Engineer: The target is a DUF507 family protein from Actinomycetota, possibly a single domain: MVDEIEEFVRRGKLWNKDDLNELIGRLEAEAEATDDPIPHQLSAPLRALLVRMRIGDVPNRLASDVEGIVYPRLWKVMEAARDGLPDAELRTRIEVFNRRLSRTFAQER

The starting nanobody, numbered sequentially rather than by an antibody scheme: QVQLQESGGGLVQAGGSLRLSCAASGSIYDINSMGWYRQAPGKQREFVAISRFGWSDSAGSVKGRFTISRDNAKNTVYLQMNSLEPEDTAVYYCNVYANGRDYWGQGTQVTVSA

The predicted pose of the binder on its target:
Amino acid sequence: MVDEIEEFVRRGKLWNKDDLNELIGRLEAEAEATDDPIPHQLSAPLRALLVRMRIGDVPNRLASDVEGIVYPRLWKVMEAARDGLPDAELRTRIEVFNRRLSRTFAQER
Amino acid sequence: QVQLQESGGGLVQAGGSLRLSCAASGSIYDINSMGWYRQAPGKQREFVAISRFGWSDSAGSVKGRFTISRDNAKNTVYLQMNSLEPEDTAVYYCNVYANGRDYWGQGTQVTVSA
Repeated sequence: MVDEIEEFVRRGKLWNKDDLNELIGRLEAEAEATDDPIPHQLSAPLRALLVRMRIGDVPNRLASDVEGIVYPRLWKVMEAARDGLPDAELRTRIEVFNRRLSRTFAQER
Repeated sequence: QVQLQESGGGLVQAGGSLRLSCAASGSIYDINSMGWYRQAPGKQREFVAISRFGWSDSAGSVKGRFTISRDNAKNTVYLQMNSLEPEDTAVYYCNVYANGRDYWGQGTQVTVSA
């Protein structure tokens, strides 16, 4: 989880569907292999975003807002995992990520 | 091809300051991130600071003391290091992700004496 997130953020290719899908796949594989729900809890909001990208449901005017949530919030989750913080802290940071991302798209309705 | 040139390291007393610079040159058509890592003798390389368009961050151990900044016109990233401690002694490496590739500097030594 740590190395995959760090590389994804450094590469900065959120809108490349293949890059995002690869990150999601690695997180889901880790959750399965370790029987740990946390990587899956992170992959769920990313998969929802990928679905929106595939069906053309990300307005151009939101692109900067979405990047401004995804990169810093993924980095914060990676830091918590790298530093060995409690699972509750990881879950809290993932929930903040999910809430901010959902709120951004809710304003479009 | 991208080349990185680091500068600004050296010997400083505890409580002192240094400013590191890393200039990227060559055939550059995009820069996705610029950052700093460090490695002390016998330890693994560790993250220090990252800058992307629109945000930056630093490691908890240096937060409030080290500040990353960029001059996009010069393709240059800086690390302002204040309130230096002996534990900051390390080789500091510039990292640039540009043109679809990672580039690493050769490293610059920072030594903080008690």

Where does it sit?

Analyst: On a mostly helical site. Target Val9, Tyr71, Pro72 and Trp75 offer nonpolar surface, bordered by charged residues including Arg10, Arg11, Glu67 and Glu79. All structures and binding outcomes here are computed by a model, not measured.

Engineer: What does N32Y/R52Y do?

Analyst: Predicted binding is reduced. Binder Asn32 in CDR1 hydrogen-bonds to the backbone of target Arg11, and Arg52 in CDR2 lies against target Val9 and Tyr71. The variant has no reliable placement, so crowding by the rings is only a guess.

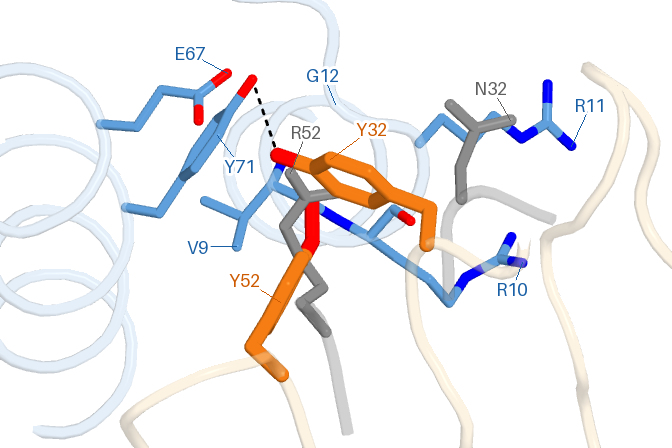
R52Y/N32Y near target Val9, Arg11 and Tyr71, with old side chains gray, new ones orange and target residues blue. The close-ups each come from a single predicted structure, whose polar contacts are dashed; the discussion ignores those that don't recur across predictions.

Engineer: And F53E/G54Q/D57N, in CDR2?

Analyst: Predicted binding is essentially unchanged. Binder Asn57 keeps Asp57's contact with target Trp75 and replaces a like-charge approach to Glu79 with a hydrogen bond. Binder Gln54 bonds to target Ser64, while position 53 makes no lasting contact. The new bonds bring no net gain, so the starting design stays.

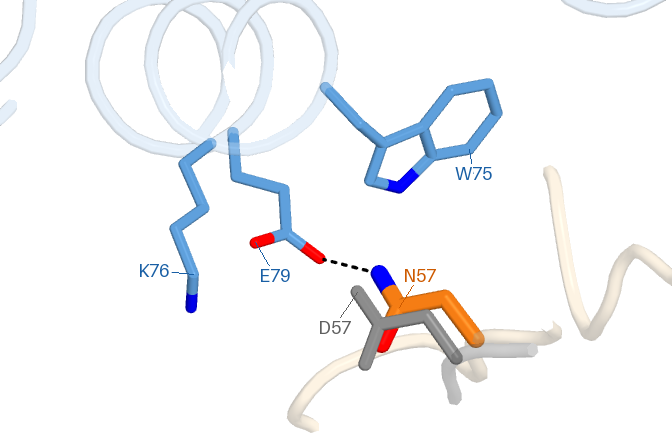
D57N beside target Trp75, Lys76 and Glu79.

Engineer: What about R52K/D102S?

Analyst: The modelled interaction gets weaker, with no dependable pose. Serine cannot form the salt bridge from binder Asp102 in CDR3 to target Arg10, and lysine may cover target Val9 and Tyr71 less well than arginine. Either could be responsible.

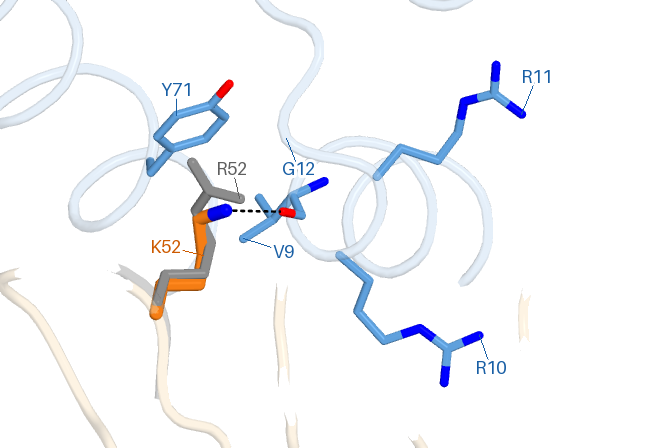
R52K near target Val9 and Tyr71.

Engineer: How does I28V/G54Q/D57S fare?

Analyst: It is predicted to be tolerated, without advantage. Binder Ser57 hydrogen-bonds to target Trp75 and Glu79, but Tyr97 loses its bond to target Arg11. Neither binder position 28, in CDR1, nor 54 touches the target consistently. Again, removing the charge at 57 comes with no overall gain.

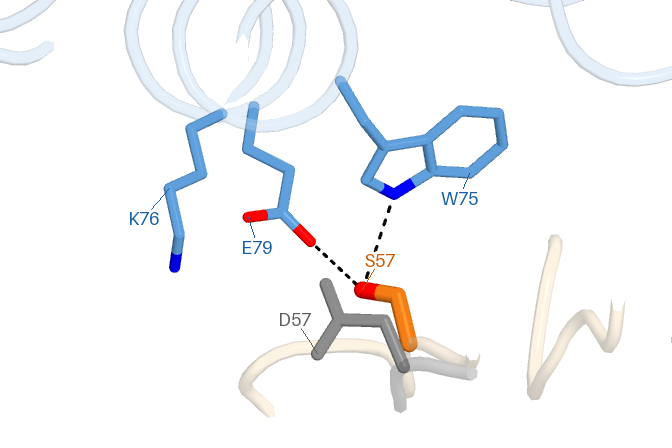
D57S beside target Trp75 and Glu79.

Engineer: What happens with I50V/W55L?

Analyst: It is predicted to be severely damaging. In CDR2, Ile50 rests on target Trp75, and Trp55 spans target Val9, Tyr71, Pro72 and Trp75. Shrinking both probably leaves this patch underfilled, though no trustworthy pose emerges to show it.

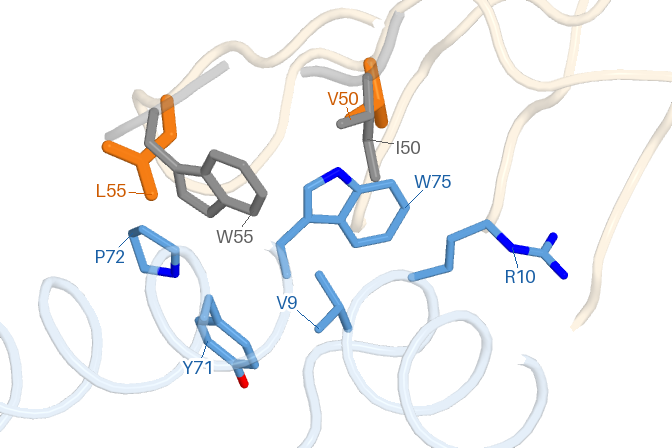
W55L/I50V, overlaid on the earlier pose, near target Val9, Tyr71, Pro72 and Trp75.

Engineer: And S33F/Y97D?

Analyst: Predicted binding is sharply reduced, and the placement is uncertain. Binder Ser33 in CDR1 hydrogen-bonds to the backbone of target Arg10, while Tyr97 in CDR3 lies against target Arg10 and Arg11. Phenylalanine may not fit, and aspartate, despite its complementary charge, lacks tyrosine's broad face.

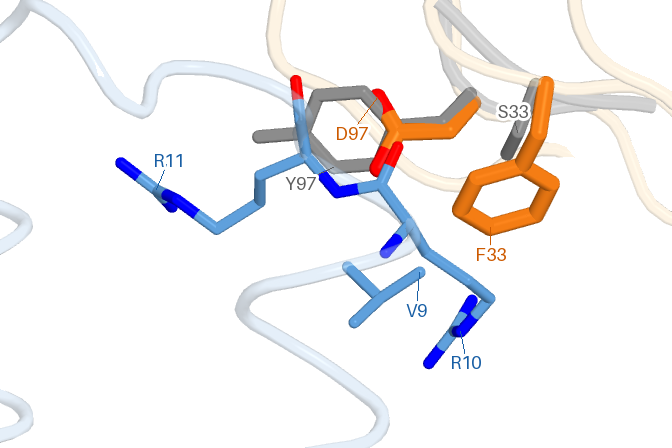
Y97D/S33F, overlaid on the earlier pose, near target Arg10 and Arg11.

Engineer: What does N32T/G54Q/W55F do?

Analyst: It is predicted to boost binding greatly, and becomes the best design so far. Binder Phe55 covers the same target residues as tryptophan, and Gln54 now hydrogen-bonds to target Glu67 and touches Pro72. Binder Thr32 stays against target Arg11 without the backbone bond. G54Q appeared earlier without net benefit, so the smaller neighboring ring may let it settle, but no mutation is isolated.

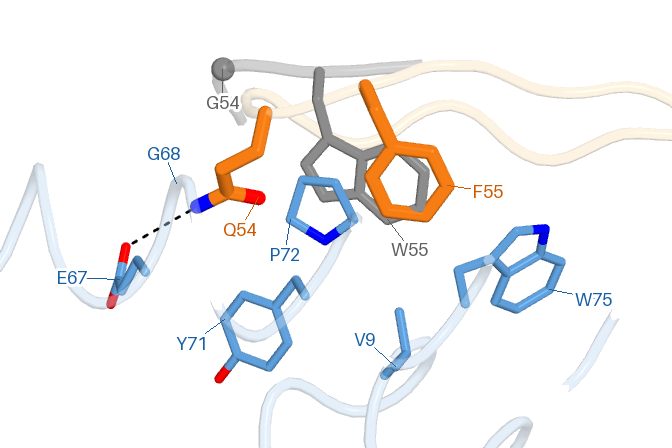
W55F/G54Q near target Glu67, Tyr71, Pro72 and Trp75.

Engineer: From that design, what about R52L/F55W?

Analyst: It is computed to be unfavorable. Binder Leu52 still touches target Val9 and Tyr71 but lacks arginine's bond to the Val9 backbone. Binder Trp55 misses target Tyr71, and Gln54 loses target Glu67 and Pro72, consistent with the larger ring displacing its neighbor.

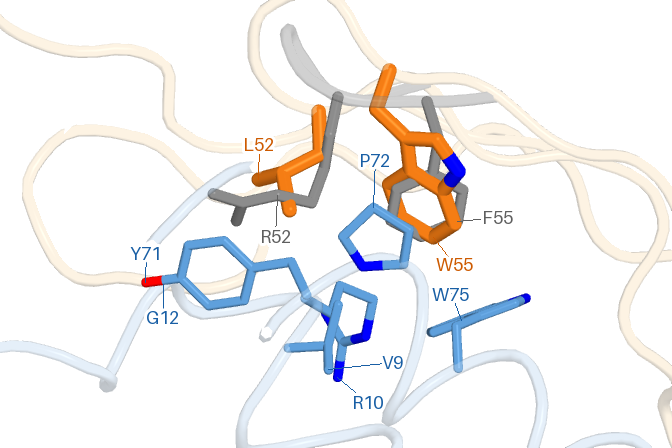
F55W/R52L near target Val9, Tyr71, Pro72 and Trp75.

Engineer: And R52H/F55T?

Analyst: The modelled interaction gets much weaker, with no credible pose. Threonine is probably too small to replace binder Phe55 across the nonpolar patch, and histidine may lack Arg52's reach toward target Val9.

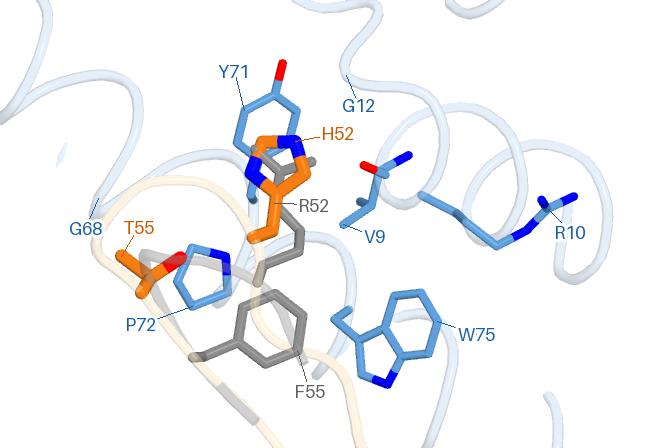
R52H/F55T near target Val9, Tyr71 and Trp75.

Engineer: How does T32G/S33N fare?

Analyst: It is predicted to diminish binding greatly, and the pose is unresolved. Glycine removes the binder side chain resting on target Arg11. Asparagine can hydrogen-bond, but may be too large for Ser33's place against the target Arg10 backbone.

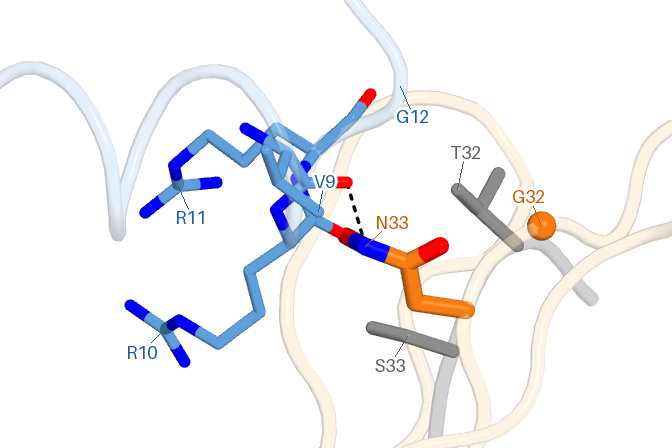
S33N/T32G beside target Arg10 and Arg11.

Engineer: What happens with R52M/D57E?

Analyst: Predicted binding is improved, making this the best design so far. Binder Met52 keeps the contacts with target Val9 and Tyr71 without arginine's backbone bond, so a flexible nonpolar chain seems sufficient. Binder Gln54 gains contact with target Tyr71. Glu57 still rests on target Trp75, minus a hydrogen bond, and remains near the like-charged target Glu79. The contacts only partly explain the gain.

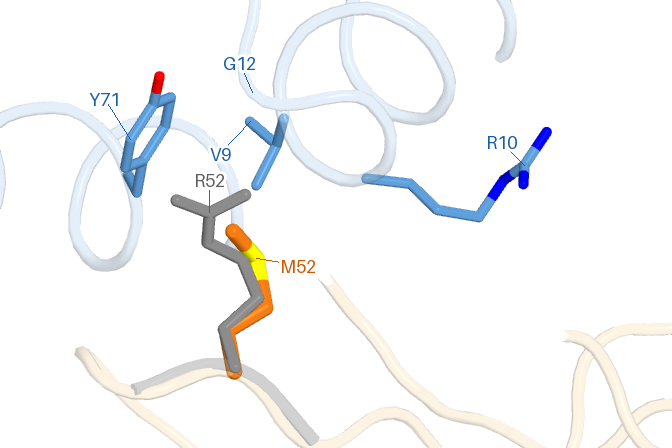
R52M against target Val9 and Tyr71.

Engineer: Building on that, T32N/Q54L/F55W?

Analyst: It is computed to be highly unfavorable, although binder Asn32 gains bonds to the target's backbone at Val9 and Arg10. Binder Gln54 bonds to target Glu67 and lies along Gly68, Tyr71 and Pro72, whereas leucine only grazes Ser64. Binder Trp55 again misses target Tyr71, and framework Lys63 loses a salt bridge to target Glu79. These losses apparently outweigh the new bonds.

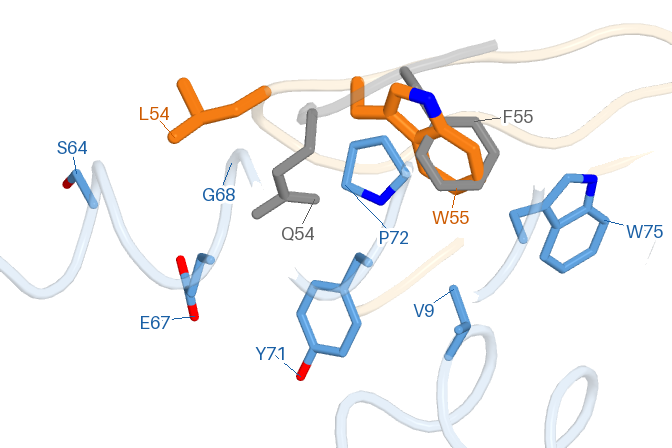
F55W/Q54L near target Ser64, Glu67, Tyr71 and Trp75.

Engineer: What about N95V/Y97P, in CDR3?

Analyst: Predicted binding is greatly reduced. Binder Val95 touches target Arg10 without asparagine's hydrogen bond, and Pro97 touches target Arg10 and Arg11. Elsewhere, binder Ser33 stops packing against target Arg10 and the Lys63 salt bridge goes. Proline may distort the loop, but the contacts do not explain so large a drop.

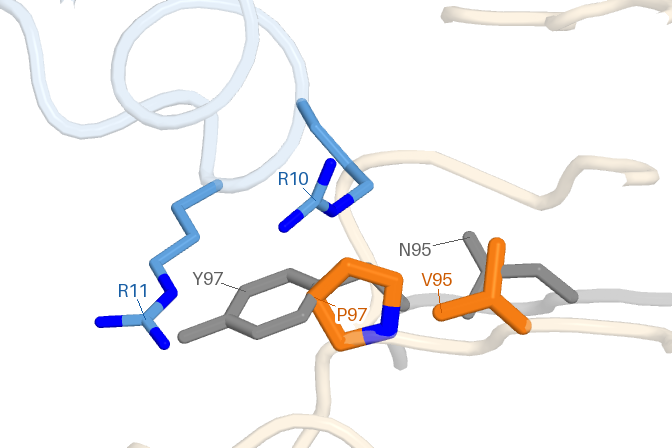
Y97P/N95V beside target Arg10 and Arg11.

Engineer: And F53E/N95L?

Analyst: It is predicted to be advantageous, and becomes the best design so far. Binder Leu95 also gives up the hydrogen bond to target Arg10 while staying against it, so that bond appears dispensable. Leucine may suit arginine's aliphatic stem. Binder position 53 has no stable contact before or after, though an indirect contribution remains possible.

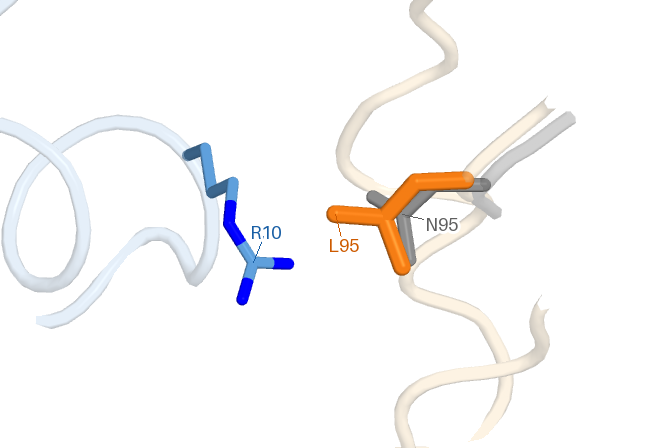
N95L against target Arg10.

Engineer: From there, what does Q54I/F55R/Y97D do?

Analyst: The modelled interaction gets far weaker, with no reliable placement. Isoleucine cannot make binder Gln54's bond to target Glu67, arginine brings charge to the nonpolar patch under Phe55, and aspartate removes the ring resting on target Arg11. Their shares cannot be separated.

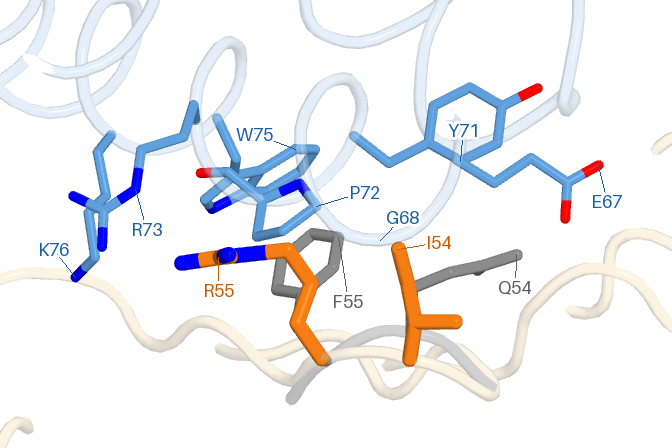
F55R/Q54I, overlaid on the earlier pose, near target Glu67, Tyr71, Pro72 and Trp75.

Engineer: How does S33Q/E57D fare?

Analyst: It is predicted to be very damaging, and no convincing pose forms. Aspartate at binder position 57 sat against target Trp75 in earlier designs, so suspicion falls on glutamine replacing Ser33 at the target Arg10 backbone. Every larger residue tried there accompanies a steep predicted loss, though never as a lone mutation.

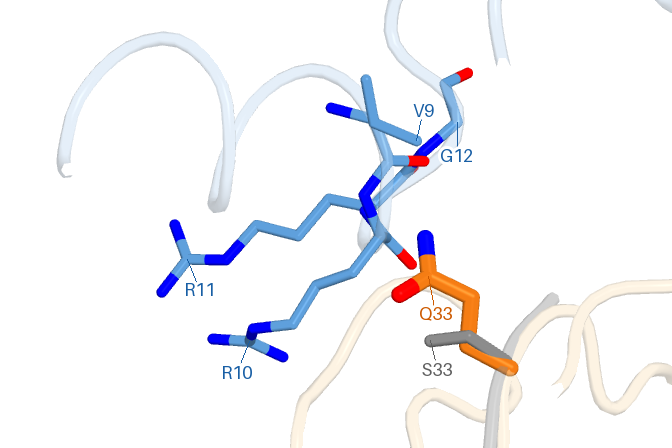
S33Q, overlaid on the earlier pose, near target Arg10 and Arg11.

Engineer: What about E57L/L95I/D102L?

Analyst: Predicted binding is strongly reduced, leaving the pose uncertain. Binder Asp102 now forms salt bridges with both target Arg10 and Arg11, which leucine cannot replace. Leu57 also puts a nonpolar group near target Glu79, and Ile95 changes the shape against target Arg10, so the cause is unsettled.

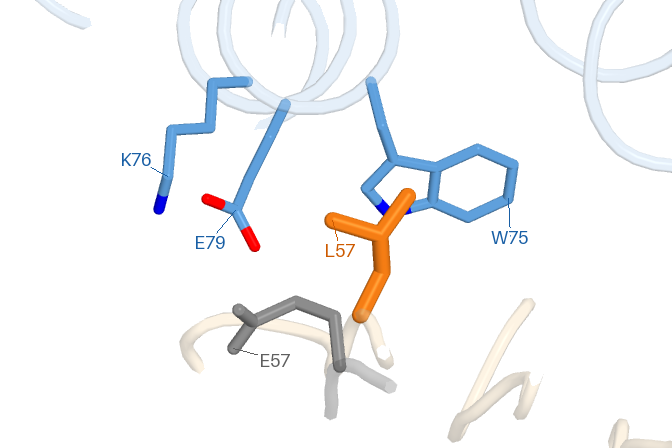
E57L, overlaid on the earlier pose, near target Trp75 and Glu79.

Engineer: Which design is best overall?

Analyst: The one carrying N32T/R52M/F53E/G54Q/W55F/D57E/N95L, with a confidently modelled interface and predicted binding greatly improved over the start: QVQLQESGGGLVQAGGSLRLSCAASGSIYDITSMGWYRQAPGKQREFVAISMEQFSESAGSVKGRFTISRDNAKNTVYLQMNSLEPEDTAVYYCLVYANGRDYWGQGTQVTVSA

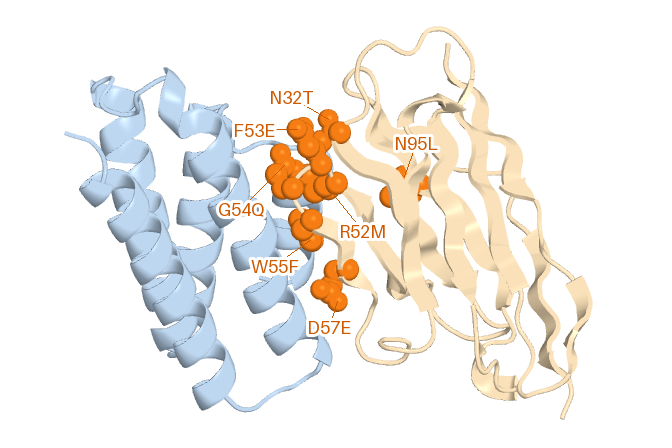
The final complex, with the target pale blue, the binder pale orange and side chains differing from the start as orange spheres.

Engineer: So what does this target want from a binder?

Analyst: The predictions favor close coverage of target Val9, Tyr71, Pro72 and Trp75: phenylalanine at binder position 55, flexible methionine at 52, and Ile50 and framework Phe47 against Trp75. Alongside, binder Gln54 supplies a polar tip for target Glu67.

Around target Arg10 and Arg11, they favor a small serine at binder position 33, threonine at 32, leucine and tyrosine at 95 and 97 for packing, and aspartate at 102 for salt bridges. Binder Tyr37 and Lys63 meet target Glu6 and Glu79. Position 57 accepts several polar residues, and 53 appears permissive.

Since mutations come in groups, the cautions are inferences: avoid enlarging binder position 33, putting tryptophan or a nonaromatic residue at 55, replacing Gln54 with a hydrophobe, or removing the ring at 97 or the charge at 102. In these predictions, fit seems to matter more than extra hydrogen bonds.